Designing a minibinder for a dinitrogenase iron-molybdenum cofactor biosynthesis domain-containing protein

The surface this binder covers is mainly a helix and a nearby loop, where hydrophobic side chains lie among charged ones. It belongs to a dinitrogenase iron-molybdenum cofactor biosynthesis domain-containing protein from Sulfurospirillum.

The target sequence, possibly one domain of that protein: MIAVPVKTEKGDVIAPLFGKANYFSLIDAQGHIATRECSVQGGMNVVPWLQNLGVKTVLLNHVGEKPFHALLGAGIDIYYVGKERIMLKEALDQLHKGTLEKVTVMNYMKLLGDDGDHHDSGGCGCGH

The starting minibinder, 63 residues long: SSFWDRLLDEVIEAMRTGDEEEIERIIRRILRENPGASTEEAIAFLRRVHRAYEEYKRERASQ

In silico complex, binder last:
């Protein structure tokens, strides 16, 4: 199952902050999309919530360092959708084409942060 | 600590293979197998891995 933070219950535009998103779109193996309201706050609480839903992959724009480590430890793959505004269905198409970058410990500072320790303090969801 | 130092050494050795998928598998295994580690310990470890990878790249670029 793929999860994507989205701005609204319509599930059309990807939310910029993983831990601040009010909604997640869930995509099953058949490509069925269901958008759910996130019942928890903060990236460290979002990760176990997604894990309990059977999520194995997340597409995201930004995530704080704490929830990043939690995603890795939970066995959830992370793909970067870029810094620009993007629609959910475009991001899914890029994932299936193999054009999204997978986020790893080797590249996460390049992809997610302009200054690795500052973006977490700037209101990422890791800091409740 | 010598515990985290040995785990870091395992990851650094994997870097010499050039196989990023293997490096990632080892890191994820370390995190999964050490659930008693605090969030701060795990983050410190990941930052050390990142720095070691950047140093590895610099050494290769200078050869």
């Amino acid at each position: 199952m793929i999860a994507v933070p989205v701005k609204t219950e319509k599930g059309d535009v990807i939310a910029p902050l993983f831990g601040k998103a009010n909604y997640f779109s869930l995509i099953d193996a058949q490509g069925h999309i269901a958008t759910r309201e996130c019942s928890v706050q903060g990236g460290m609480n979002v990760v176990p919530w997604l894990q309990n839903l059977g999520v194995k992959t997340v597409l995201l724009n930004h995530v704080g360092e704490k929830p990043f480590h939690a995603l890795l430890g939970a066995g959830i793959d992370i793909y970067y959708v870029g810094k620009e505004r993007i629609m959910l269905k475009e991001a899914l198409d890029q994932l299936h084409k193999g054009t999204l970058e997978k986020v790893t410990v080797m590249n996460y500072m390049k992809l997610l942060g302009d200054d690795g320790d500052h973006h977490d303090s700037g209101g990422c969801g890791c800091g409740h | 600590s010598s515990f985290w130092d040995r785990l870091l050494d395992e990851v650094i050795e994997a870097m010499r293979t050039g196989d990023e998928e293997e490096i990632e598998r080892i890191i994820r295994r370390i995190l999964r197998e050490n659930p008693g580690a605090s969030t701060e310990e795990a983050i410190a470890f990941l930052r050390r891995v990142h720095r070691a990878y950047e140093e590895y790249k610099r050494e290769r670029a200078s050869q």

All structures here are computed, and every verdict on binding comes from a predicted interface score, not a measurement.

The binder lays its second and third helices across the target's helical residues around H69 and the loop carrying V105 and M106. Each candidate makes one or two replacements in the baseline, the best design so far.

1. Q: Binder I23, on helix 2, rests against target M106. What does I to L at position 23 do? A: Predicted affinity decreases, and the baseline stays. Leucine still meets M106, and binder E24 gains a hydrogen bond to the backbone of target V105, so the contacts do not explain the loss.

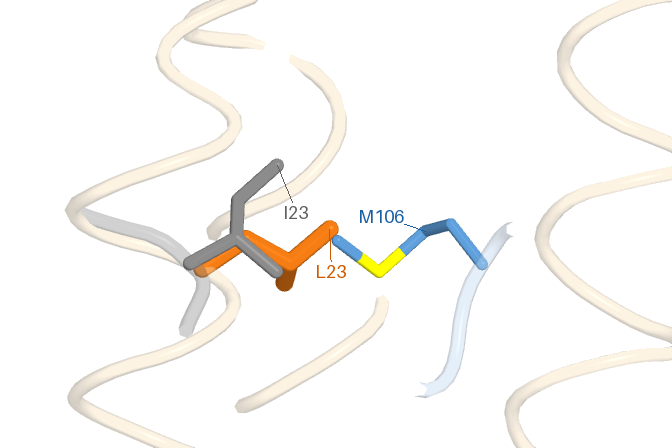
I to L at position 23 beside target M106, with the old side chain gray, the new one orange and the target blue. Each close-up shows one of several predicted models, with close polar atoms joined by dashes; the text goes by what most predictions agree on, which may be fewer bonds.

2. Q: On helix 2, binder E20 grazes target M106 and binder I27 leans on target V105. What about E to I at position 20 with I to E at position 27? A: The candidate is far inferior by the score, and it cannot be placed reliably on the target. A charge against hydrophobic V105 is a plausible cause, though neither replacement is tested alone.

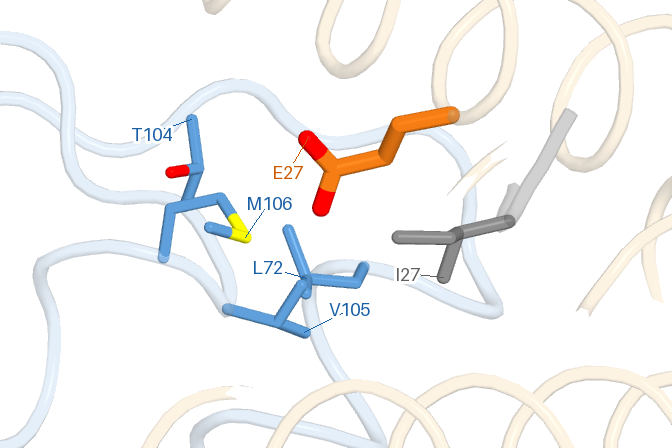
I to E at position 27, with target L72, T104, V105 and M106.

3. Q: Binder A42, on helix 3, touches target H69. How does A to K at position 42 fare? A: Predicted affinity increases greatly, making this the baseline. Lysine keeps the H69 contact and binder I43 joins it, while binder E40 loses its salt bridge to target K66. The longer side chain may cover the histidine ring better than a methyl group can.

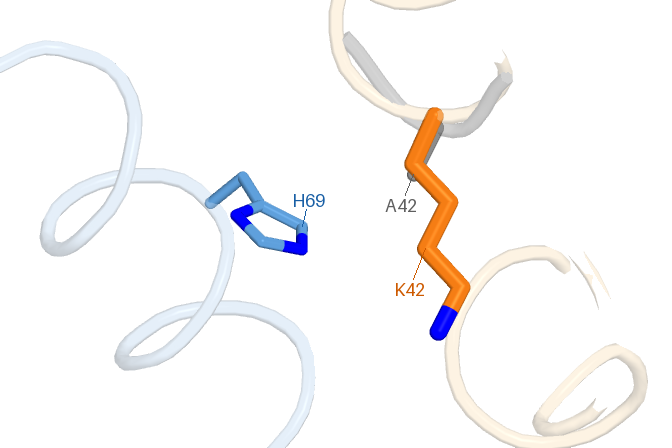
A to K at position 42, next to target H69.

4. Q: On helix 3, binder T39 lies against target K66 and H69, while binder E41 has no lasting contact. What follows from T to V at position 39 and E to D at position 41? A: The candidate is superior by the score, and both replacements carry forward. The contact partners are unchanged. Trading threonine's hydroxyl for a methyl may suit this packed spot, but a contribution from D41 cannot be excluded.

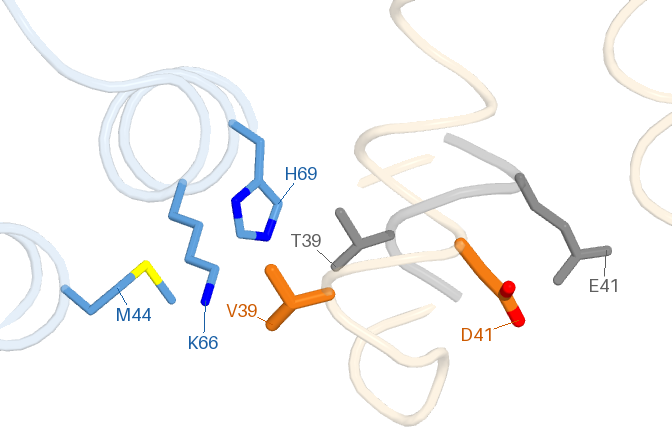
T to V at position 39 and E to D at position 41, with target M44, K66 and H69.

5. Q: Binder I27 and L31 meet target V105 and L72, respectively. What happens with I to P at position 27 and L to P at position 31? A: Predicted affinity decreases sharply, and no dependable binding arrangement emerges. Proline lacks the backbone hydrogen that a helix uses for bonding, so the pair probably distorts helix 2.

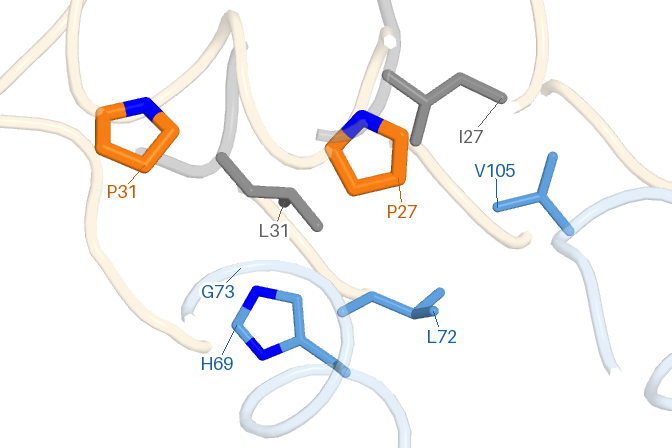
I to P at position 27 and L to P at position 31, with target H69, L72, G73 and V105.

6. Q: Binder L31 touches target L72, and binder R47, on helix 3, forms a salt bridge with target E65 and touches M109. What of L to D at position 31 plus R to K at position 47? A: This candidate is far inferior by the score, and its placement is uncertain. Aspartate may be poorly tolerated beside L72, or lysine may fail to stand in for arginine.

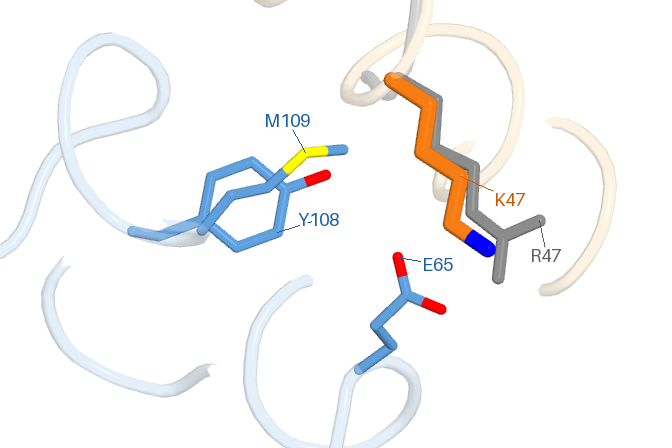
R to K at position 47, laid onto the earlier design's pose, with target E65, Y108 and M109.

7. Q: On helix 3, binder I43 contacts target E65 and K66, and binder L46 contacts target F68 and H69. How do I to V at position 43 and L to E at position 46 perform? A: Predicted affinity decreases steeply. Valine touches target E65 and H69, glutamate hydrogen-bonds to H69 and touches V105, and binder V39 loses H69. Partly burying a carboxylate may cost more than its hydrogen bond repays, though the two effects are not separated.

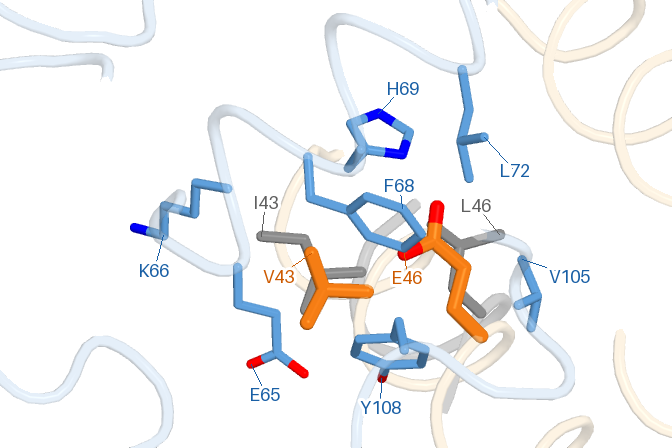
I to V at position 43 and L to E at position 46, with target E65, F68, H69 and V105.

8. Q: Binder L31 sits against target L72. What does L to F at position 31 bring? A: The result is far inferior by the score. The ring reaches target H69 as well as L72. Binder E24 gains a hydrogen bond to the target V105 backbone, while binder H50 loses its own, along with its contact to target Y108. The added bulk may disturb how the binder sits.

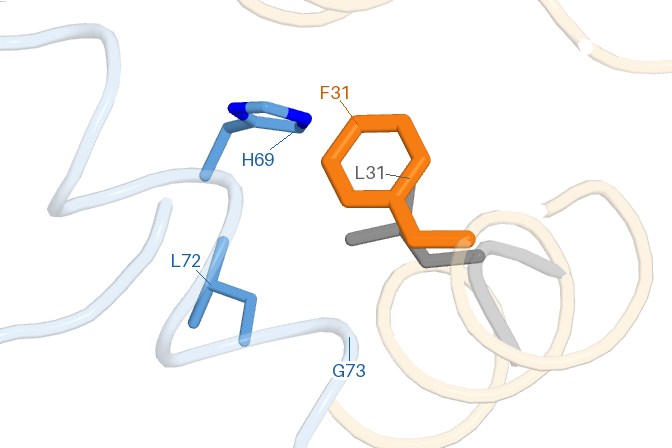
L to F at position 31, among target H69, L72 and G73.

9. Q: Binder A14, on helix 1, makes no consistent target contact. What if A to L at position 14 accompanies L to F at position 31, beside target L72? A: Predicted affinity is essentially unchanged, so the baseline stays. The previous candidate's contact changes recur. In addition, binder M15 reaches target M106, binder E24 rests on target V105, and binder R28 loses its hydrogen bond to target L72. L14 appears to offset the phenylalanine, perhaps through neighbouring M15, even though H50's lost contacts do not return.

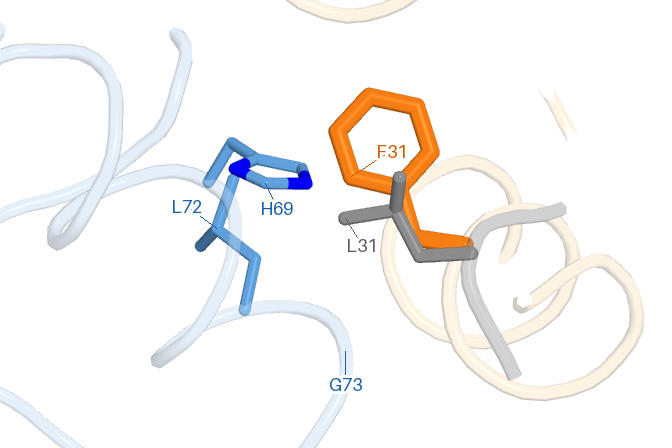
L to F at position 31 in this candidate, with target H69, L72 and G73.

10. Q: Binder L46 meets target F68 and H69, while binder R58, further along helix 3, has no regular partner. What comes of L to F at position 46 and R to Q at position 58? A: Predicted affinity decreases greatly. Phenylalanine adds target L72, V105 and Y108 to its contacts, but binder H50 loses Y108 and its hydrogen bond to V105. The ring may crowd this site.

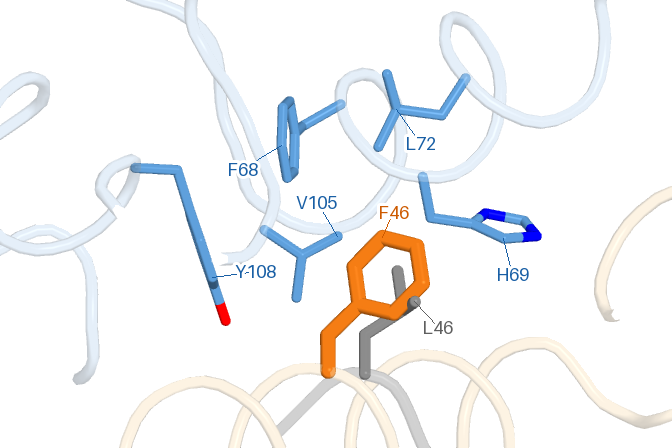
L to F at position 46, with target F68, H69, L72, V105 and Y108.

11. Q: Binder V39 touches target K66 and H69. Binder H50, also on helix 3, hydrogen-bonds to the target V105 backbone and touches Y108 and M109. How about V to P at position 39 with H to M at position 50? A: The pair is inferior by the score. Proline contacts target M44 instead, and methionine lies against target F68, V105, Y108 and M109. Its side chain cannot donate histidine's hydrogen bond, which may account for part of the loss.

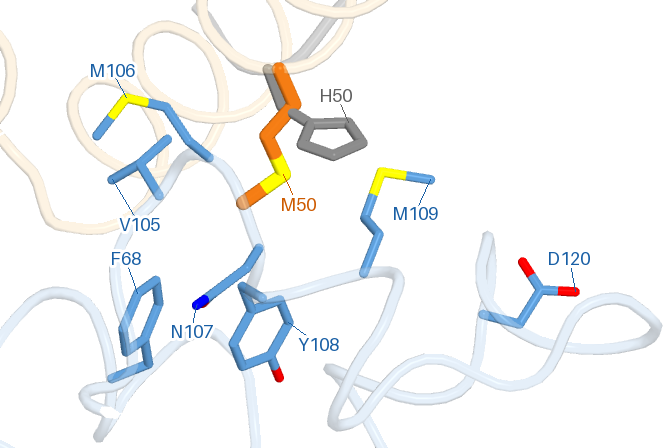
H to M at position 50, with target F68, V105, Y108 and M109.

12. Q: Binder R47 pairs with target E65 and touches M109, whereas binder E55, on the same helix, has no stable contact. What do R to Q at position 47 and E to H at position 55 do? A: Predicted affinity decreases sharply. The binder shifts, glutamine meets target H69, and binder I27 and R28 lose target V105 and L72, respectively. The missing salt bridge may have held the helices in place.

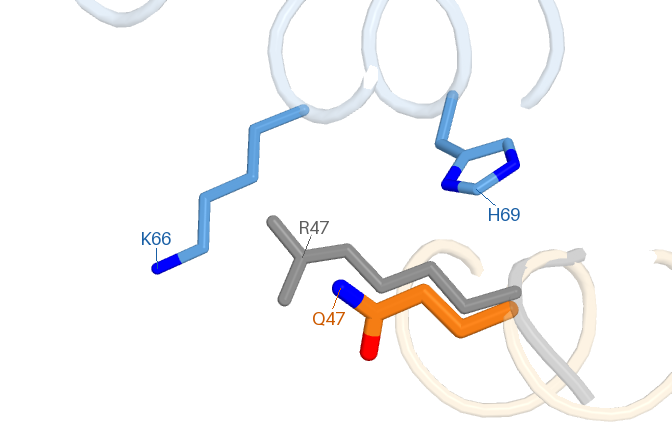
R to Q at position 47, the old binder laid onto the new pose, with target K66 and H69.

13. Q: Binder E24, on helix 2, rests on target T104. What is the effect of E to K at position 24? A: By the score, it is far inferior. Lysine forms a salt bridge with target D77 but approaches the like charge of target K102, and binder R28 loses its hydrogen bonds to the backbone of target L72 and I76. Repulsion and the disturbed arginine probably outweigh the new pairing.

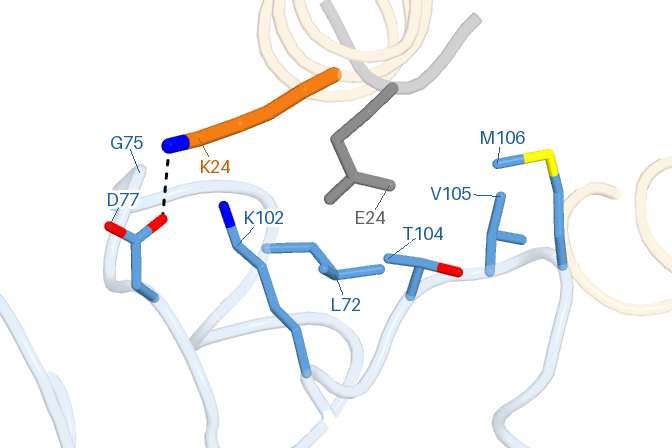
E to K at position 24, with target D77, K102 and T104.

14. Q: Binder I27 touches target V105, and binder I43 touches target E65 and K66. What happens with I to V at both positions 27 and 43? A: Predicted affinity increases, and both valines enter the baseline. They keep those partners, and V43 adds target H69. Binder V39 and L46 reach target M44 and L72, respectively, and binder E24 hydrogen-bonds to the target V105 backbone. Smaller side chains may let the helices settle closer, though neither can claim the credit alone.

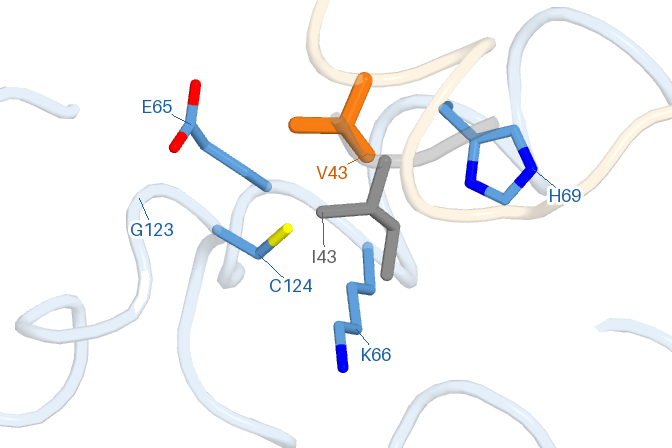
I to V at position 43, with target E65, K66 and H69.

15. Q: Binder R47 still pairs with target E65 and touches M109. How does R to E at position 47 fare? A: It is far inferior by the score. The binder shifts, glutamate lands on target H69, and binder V27 loses target V105. Neutral glutamine accompanied a similar shift, suggesting that losing arginine matters apart from any repulsion from E65.

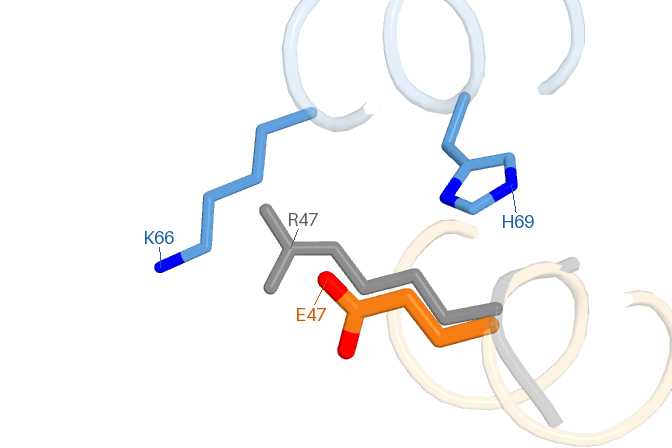
R to E at position 47, the old binder laid onto the new pose, with target K66 and H69.

16. Q: Binder I23 leans on target M106. What about I to M at position 23? A: The candidate is about level by the score, and isoleucine stays. Methionine keeps the same contact, but so did leucine, so the contacts do not explain why they fare differently.

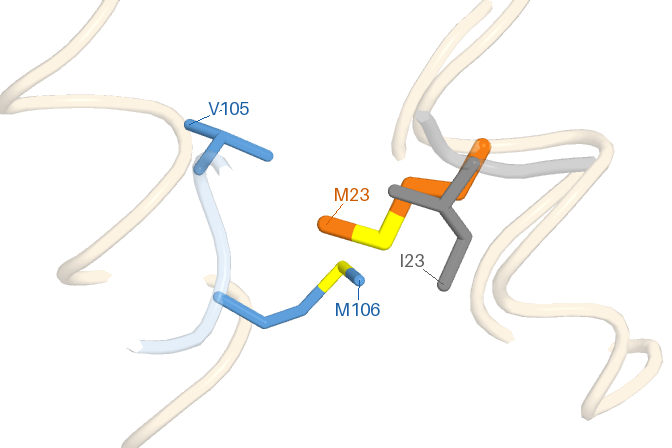
I to M at position 23, with target V105 and M106.

17. Q: On helix 3, binder K42 touches target H69 and binder Y53 touches target M106. What results from K to R at position 42 and Y to F at position 53? A: Predicted affinity decreases, and neither is kept. Both contacts persist and arginine adds a hydrogen bond to H69, leaving no evident cause.

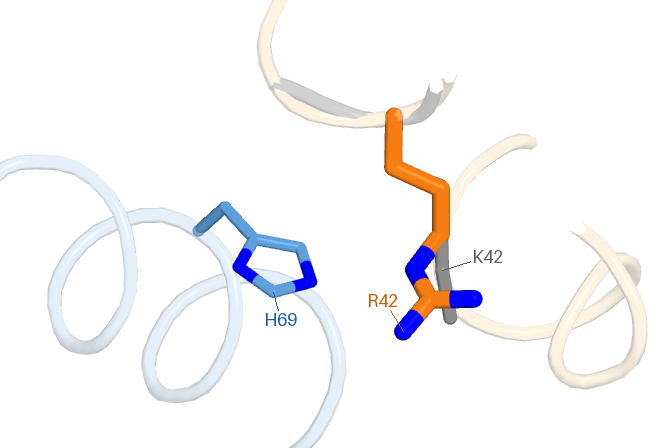
K to R at position 42, next to target H69.

The best design is candidate 14, far superior to the start by the score, with a confidently predicted interface. It carries the new residues V27, V39, D41, K42 and V43.

Its sequence: SSFWDRLLDEVIEAMRTGDEEEIERIVRRILRENPGASVEDKVAFLRRVHRAYEEYKRERASQ

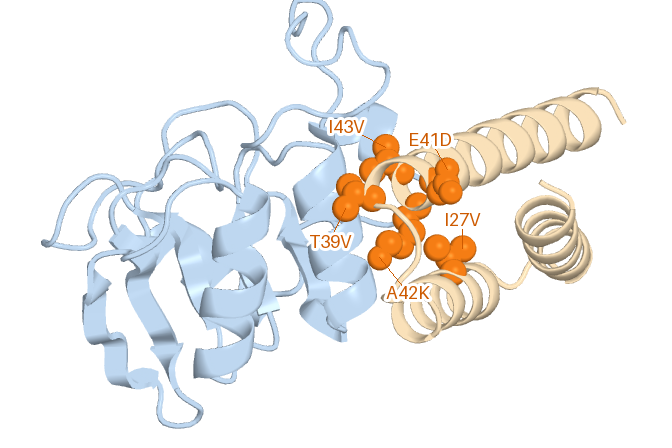
The final complex, with the target pale blue, the binder pale orange and side chains that differ from the start as orange spheres.

What does this target want from a binder? The predictions favor modest hydrophobic side chains in the middle of the interface: binder V27 on target V105, binder L31 on target L72, and binder V39, V43 and L46 around target H69. Lysine at binder position 42, also against H69, gives the one gain traced to a single replacement in a baseline. Binder I23 and Y53 cover target M106.

Around that core, the predictions favor keeping the polar anchors. Binder R47 pairs with target E65, binder R28 holds target D77 and the backbone of L72 and I76, and binder E24 and H50 hydrogen-bond to the target V105 backbone.

They disfavor charge reversal at binder positions 24 and 47, and phenylalanine on its own at 31. Paired replacements also argue, less directly, against prolines in helix 2, acidic residues at 27, 31 or 46, and an aromatic ring at 46. Extra contacts alone do not ensure higher predicted affinity, especially when an anchor is lost along the way.